The surface that this minibinder covers on its target, a bacterial toxin of the BrnT family, is a stretch of β-sheet with the loops and a short piece of helix around it. Acidic side chains dot much of the area, and among them lie nonpolar groups, including a valine, an isoleucine and a tryptophan.

Target sequence: MEFEWDEQKNQECIQKRGISFKRASLVFDDPDRIERVDVQYDYNEERIVVLGRSAGRLLYVVYTWRGSRCRIISARKATKNERQIYFSQIYA

Starting binder, 79 residues: MKYEGYEEVSAEEVIRILERVERSPDFSRRARRNARRLRRAVERGEARAYIQETRETIFIVIEAGGKPRQPAYPREALR

Co-folded model of the target and the binder:
């Protein structure tokens, strides 16, 4: 999977959250990751949410498609509730 | 408990989708290898597969006796 992102947003994420989008992309190497489309923000562009591990951290990553390329929009640490969802691996 | 918005599909159908990923030059080598690993897991045993297709994405759930696996792929790259 090829990745892209807005470099200014990447730098903001690094400064504010200590997470680079390059490190966020490693969630796609997690075979136990959970992905879903965010239907509440259905503009003309789908947003997909990934809950997955990167370097021992559980991250919440938002991306969209640009052709076959994955454009990372945002990244943050998972909340306590999201961690529970991930470890239960129950997906309603 | 069911996967809301997903439809159960045959092993053969999900295998065909994963093979399209494996053969597509639009996917990275890592993505193609992961699709191959998932396809082999489905071929080996009693797997149940579920698909949700949105406008731009195919979401897949594969249950093969352990933790579910949930890859997603852009529909455009699989046409």
């Amino acid at each position: 999977m090829e990745f892209e992102w807005d470099e200014q947003k990447n730098q903001e994420c690094i400064q504010k959250r200590g997470i680079s989008f390059k490190r966020a992309s490693l969630v796609f190497d997690d075979p136990d990751r959970i992905e879903r489309v965010d239907v509440q923000y259905d503009y003309n562009e789908e947003r997909i949410v990934v809950l997955g591990r990167s370097a021992g951290r559980l991250l919440y990553v938002v991306y969209t498609w640009r052709g076959s390329r994955c454009r990372i929009i945002s990244a943050r640490k998972a909340t306590k509730n999201e961690r529970q969802i991930y470890f239960s691996q129950i997906y309603a | 408990m069911k996967y809301e918005g997903y439809e159960e599909v045959s092993a053969e159908e999900v295998i065909r989708i994963l093979e399209r990923v494996e053969r597509s030059p639009d996917f990275s080598r890592r993505a193609r290898r992961n699709a191959r690993r998932l396809r082999r897991a489905v071929e080996r045993g009693e797997a149940r597969a579920y698909i949700q297709e949105t406008r731009e994405t195919i979401f897949i759930v594969i249950e093969a006796g352990g933790k579910p696996r949930q890859p997603a792929y852009p529909r455009e790259a699989l046409r």

All structures here are computed, and every verdict on binding is a prediction drawn from the modeled interface, with nothing measured.

In the starting model, binder residues T54 to T57 gather around the target's E46, and binder F59 lies across target E35, R36, V37 and I48. Binder K67 and R69 form salt bridges with target D32, while binder P74 rests on target W65. Binder D26, S28 and R30 reach target S68, M1 and D29, respectively. This design is the current lead at the outset, and each candidate mutates whichever binder leads at the time.

The first candidate, Y3L, is expected to be a weaker binder than the current lead. Y3 sits in a loop near the binder's N-terminus and has no steady contact with the target, yet with leucine there the model cannot place the binder confidently. The contacts do not explain this, though the tyrosine may support the binder's own fold.

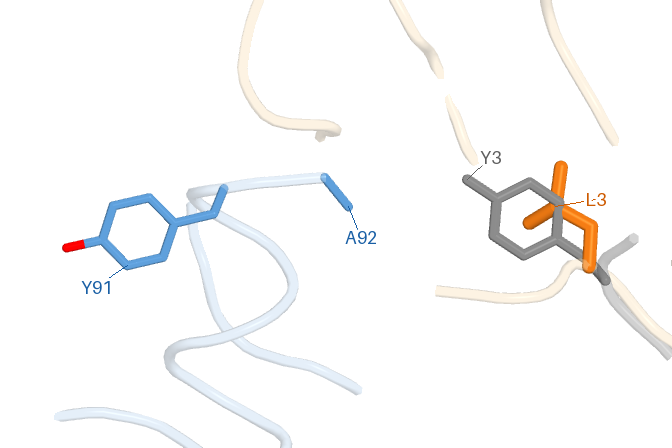
Y3L near target Y91 and A92, with the old side chain in gray, the new one in orange and target residues in blue. Here and below, any dashes link polar atoms that lie close in one sampled model; only those that persist from model to model count as bonds in the text.

With A72L, predicted binding is much weaker. The alanine, on the binder's third strand, only grazes target E35, Y63 and W65, and the leucine variant has no reliable bound arrangement. Light contact can look like an invitation to add bulk, but a small residue may be all that fits where a strand runs close to the target.

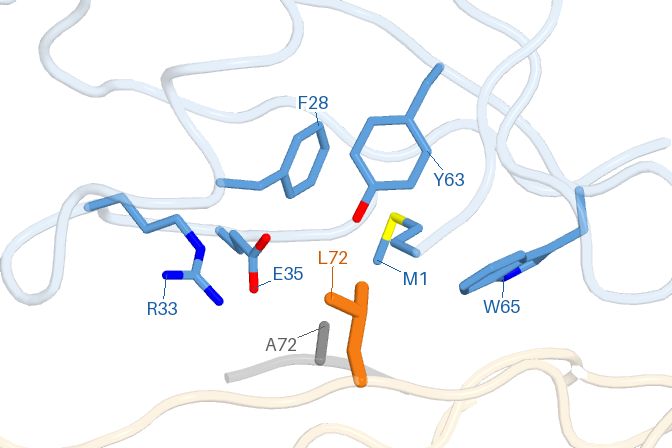
A72L with target residues including E35, Y63 and W65.

E56V+Q70K gives weaker predicted binding. In the current lead, loop residue E56 lies against target E46 and hydrogen bonds to it through the binder's backbone, despite their like charges. Q70, in another loop, brushes target R33, I34 and E35. Valine removes a repulsion and lysine adds positive charge near an acidic surface, but the modeled complex becomes uncertain. Either mutation could be responsible.

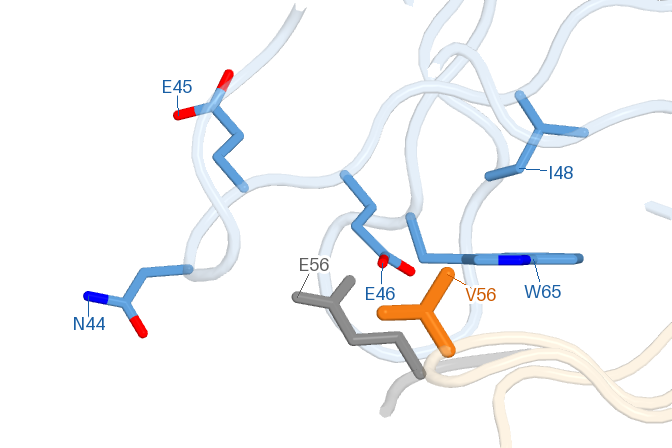
E56V beside target N44, E45, E46, I48 and W65.

The candidate P68L+R69I is expected to be a much weaker binder. In this binder loop, P68 makes slight contact with target Q89, while R69 leans on target P31 and pairs with D32. Isoleucine cannot form that salt bridge, and leucine lacks proline's restraint on the backbone. Both losses may contribute to the model's failure to settle on a placement.

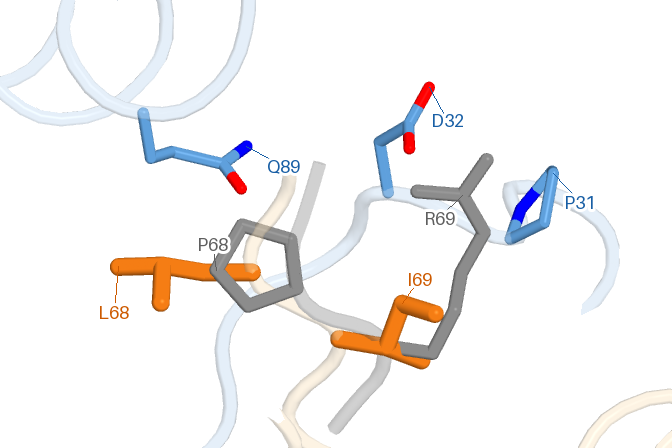
P68L+R69I with target P31, D32 and Q89.

With T54R, predicted binding is stronger. The threonine in this binder loop touches target V37 and hydrogen bonds to E46. Arginine keeps the V37 contact and forms a salt bridge with E46, which plausibly suits a spot where a nonpolar side chain neighbors an acid: arginine has a hydrocarbon stem and a charged tip. Elsewhere, binder Y6 gains packing and a hydrogen bond with target R36, and binder T57 gains a backbone hydrogen bond to target E46, while binder K67 loses its salt bridge to target D32. This candidate becomes the current lead.

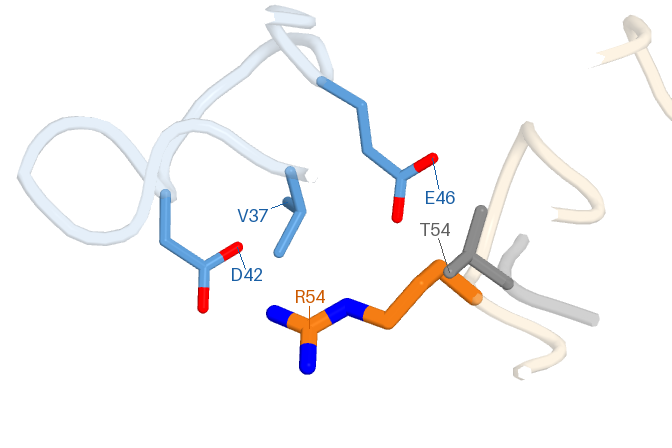
T54R among target V37, D42 and E46.

R55P+R69D is expected to bind much more weakly, and its position on the target is unresolved. In the current lead, binder R55 hydrogen bonds to the backbone of target Y43 and uses its own backbone to bond to E46. Binder R69 engages target P31 and D32. Proline has no backbone NH to donate, and aspartate would bring a negative charge toward D32, so each mutation offers a possible explanation.

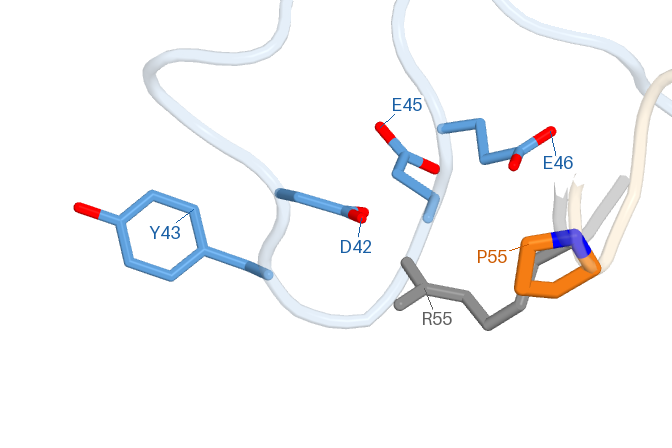
R55P alongside target D42, Y43, E45 and E46.

For E56N+Y73W, predicted binding is weaker. Asparagine takes away the binder's negative charge beside target E46, and tryptophan enlarges a third-strand residue that scarcely reaches target W65. No dependable complex emerges. Both candidates that neutralize E56 have fared worse, but each carries a second mutation, so neither shows that the glutamate itself is needed.

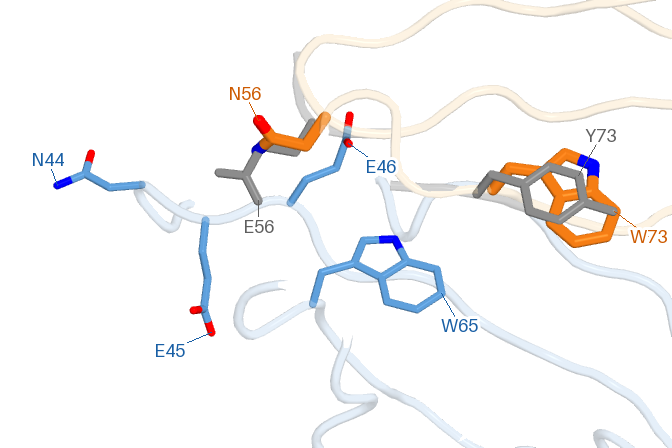
E56N+Y73W with target N44, E45, E46 and W65.

Q52M+F59E is expected to be a stronger binder. On the binder's first strand, Q52 only skims target V37, and methionine has no lasting contact. On the second strand, glutamate gives up the phenylalanine's contacts with target E35 and I48, stays against R36 and V37, and adds a hydrogen bond to the V37 backbone. A polar side chain may suit this part of the sheet, although the pair alone cannot assign credit. Binder F27, T57 and K67 gain contacts with target S68, V37 and I90, respectively. Lost are binder R54's salt bridge, T57's packing against target W65 and R69's hydrogen bond to target P31. Both mutations join T54R in the current lead.

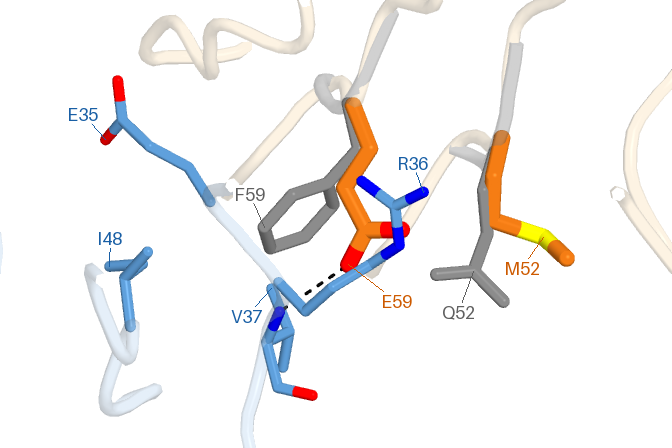
Q52M+F59E with target E35, R36, V37 and I48.

F27Q makes predicted binding much weaker. The phenylalanine, in a binder loop, rests against target S68, and the glutamine variant cannot be placed with confidence. The ring may supply packing, against the target or within the binder, that a flexible polar side chain cannot.

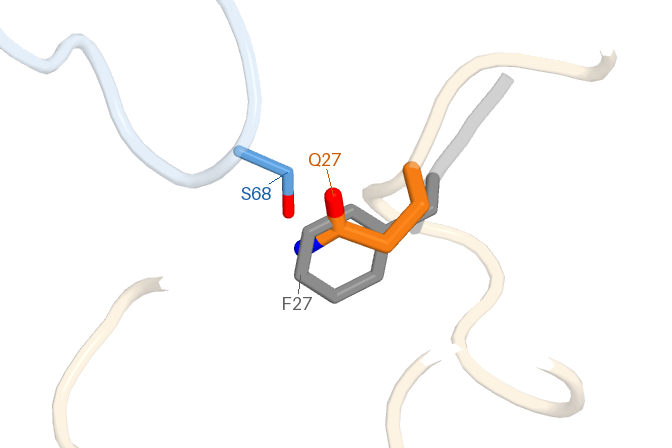
F27Q near target S68, with the variant laid onto the earlier design's pose.

Next door, S28D is expected to give a weaker binder. In the current lead the serine touches target E2, whereas aspartate touches M1 instead. Repulsion between the new carboxylate and E2 is a reasonable reading of that shift.

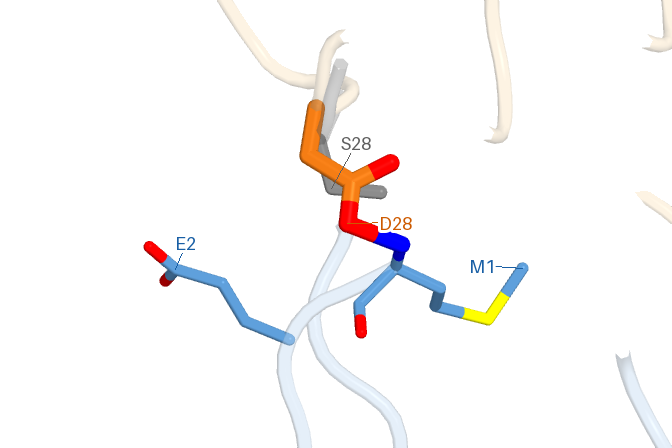
S28D beside target M1 and E2.

Predicted binding is much weaker for R69V, which leaves the complex poorly defined. In the current lead, this loop arginine's only steady contact is with target P31, although earlier models also pair it with D32. Here the position is tested alone, and the result agrees with the double mutants containing isoleucine or aspartate. Arginine's reach, its positive charge or both probably matter.

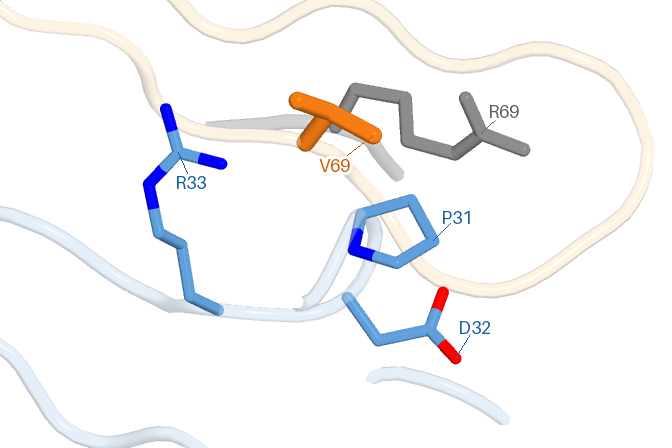
R69V overlaid on the earlier design's pose, with target P31, D32 and R33.

P74F is expected to be a much weaker binder. The proline on the binder's third strand sits against target W65, and with phenylalanine the model finds no convincing fit. Proline's compact ring often packs well on aromatic side chains, and a larger replacement may crowd the site or alter the backbone.

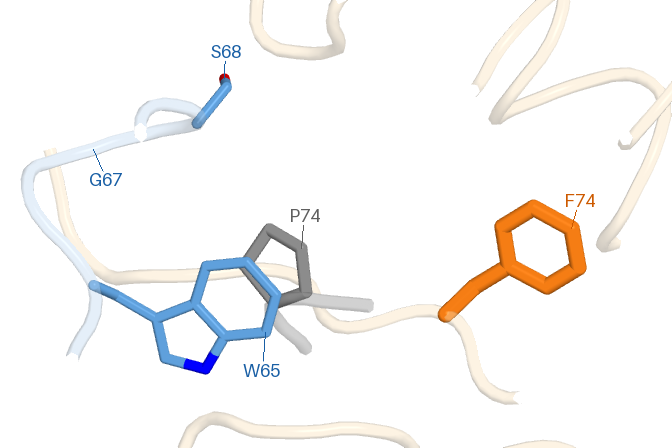
P74F placed on the earlier design's pose, near target W65, G67 and S68.

With Q70W, predicted binding is much weaker. Though marginal at the start, binder Q70 now lies against target I34, shares a backbone-to-backbone hydrogen bond with E35, and hydrogen bonds to R36 and Q89. The tryptophan variant has no trustworthy placement, perhaps because its bulky ring cannot reproduce the bonding of a slim amide.

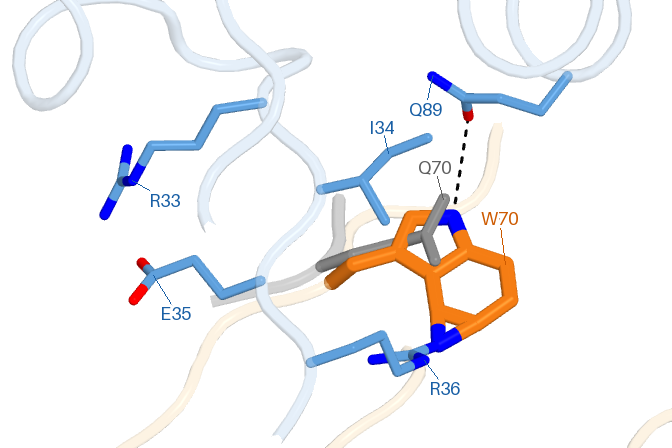
Q70W among target R33, I34, E35, R36 and Q89.

The pair D26K+Y73L is expected to bind much more weakly. Binder D26 hydrogen bonds through its backbone to target S68, and binder Y73 barely meets target W65. Lysine could in principle keep a backbone bond, so the contacts do not readily explain why the complex becomes uncertain. Either mutation might disturb the binder's local shape.

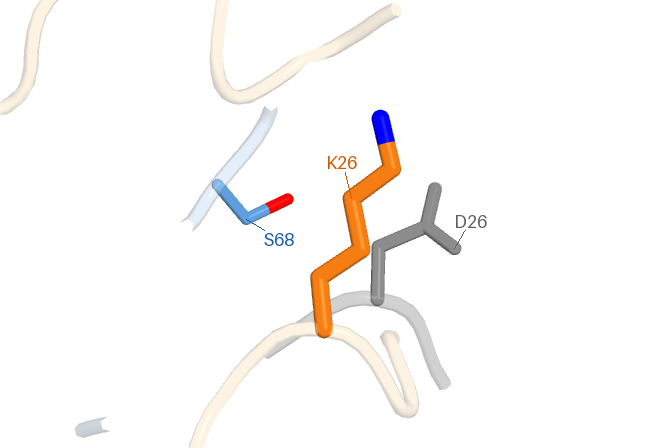
D26K near target S68, superimposed on the earlier design's pose.

E59F restores the original residue, and predicted binding is much weaker. Phenylalanine contacts target R36, V37 and I48 but loses the hydrogen bond to the V37 backbone. Binder M52 now touches target V37 and binder R54 regains its salt bridge, while binder Y6 and D26 lose their holds on target R36 and S68. Because M52 stays in place, this candidate isolates position 59 and suggests that glutamate drives the earlier gain.

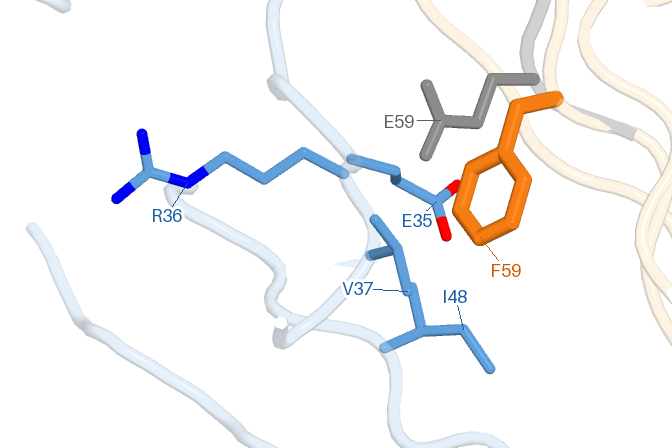
E59F with target E35, R36, V37 and I48.

R37K is expected to be a stronger binder, and it becomes the current lead. Neither arginine nor lysine at this position in the binder's second helix makes steady contact with the target. The contacts therefore leave the gain unexplained, and any effect is presumably indirect.

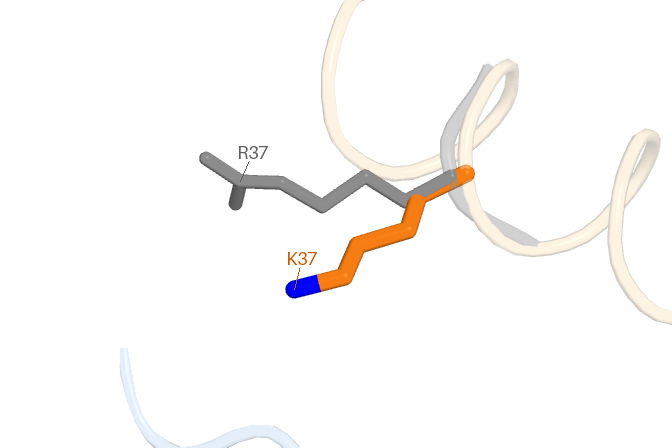
R37K, with no target residue close enough to be drawn.

For P74W, predicted binding is much weaker. Tryptophan replaces the proline that lies on target W65, and the binder again lacks a well-defined position. Together with P74F, this suggests that a large aromatic group cannot stand in for proline's small, rigid ring.

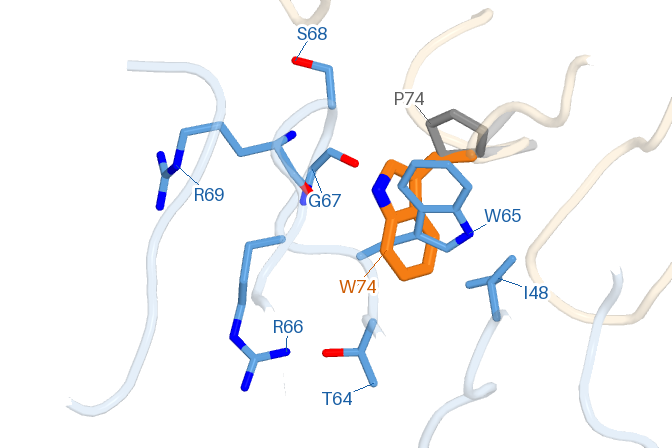
P74W laid onto the earlier design's pose, with target residues including I48, W65 and S68.

The best design overall carries R37K+Q52M+T54R+F59E. It has a confidently modeled interface and is expected to be a much stronger binder than the starting design.

Final binder: MKYEGYEEVSAEEVIRILERVERSPDFSRRARRNARKLRRAVERGEARAYIMERRETIEIVIEAGGKPRQPAYPREALR

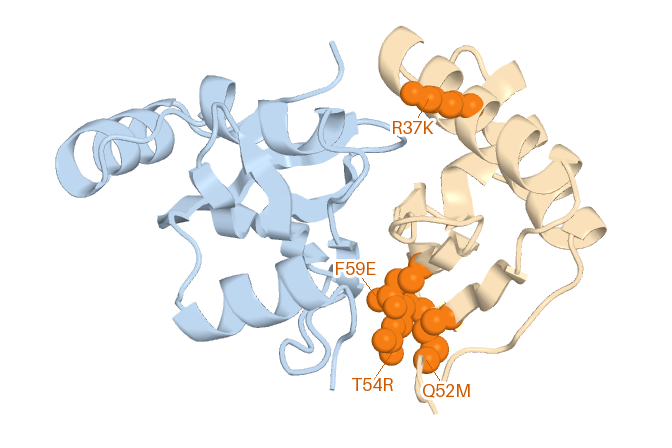
The final complex, with the target in pale blue, the binder in pale orange and side chains that differ from the start as orange spheres.

The predictions favor a binder that meets this target with well-placed polar groups and compact packing. Binder residues 54 to 57 hold the region around target V37 and E46, partly through backbone hydrogen bonds. Arginine is preferred to threonine at 54, although its salt bridge is absent from the final model. At 59, glutamate, which can bond to the target's backbone, is preferred to phenylalanine. Binder R69 offers length and positive charge at target P31 and D32, and binder Q70 supplies hydrogen bonds to target E35, R36 and Q89. The models also favor a small residue at binder position 72, proline at 74 against target W65, phenylalanine at 27 and, for unclear reasons, lysine at 37.

They disfavor bulky replacements at binder positions 70, 72 and 74, shorter side chains at 69, and an acid at 28 near target E2. Positions with little or no target contact also deserve care, since mutations there can move predicted binding in either direction.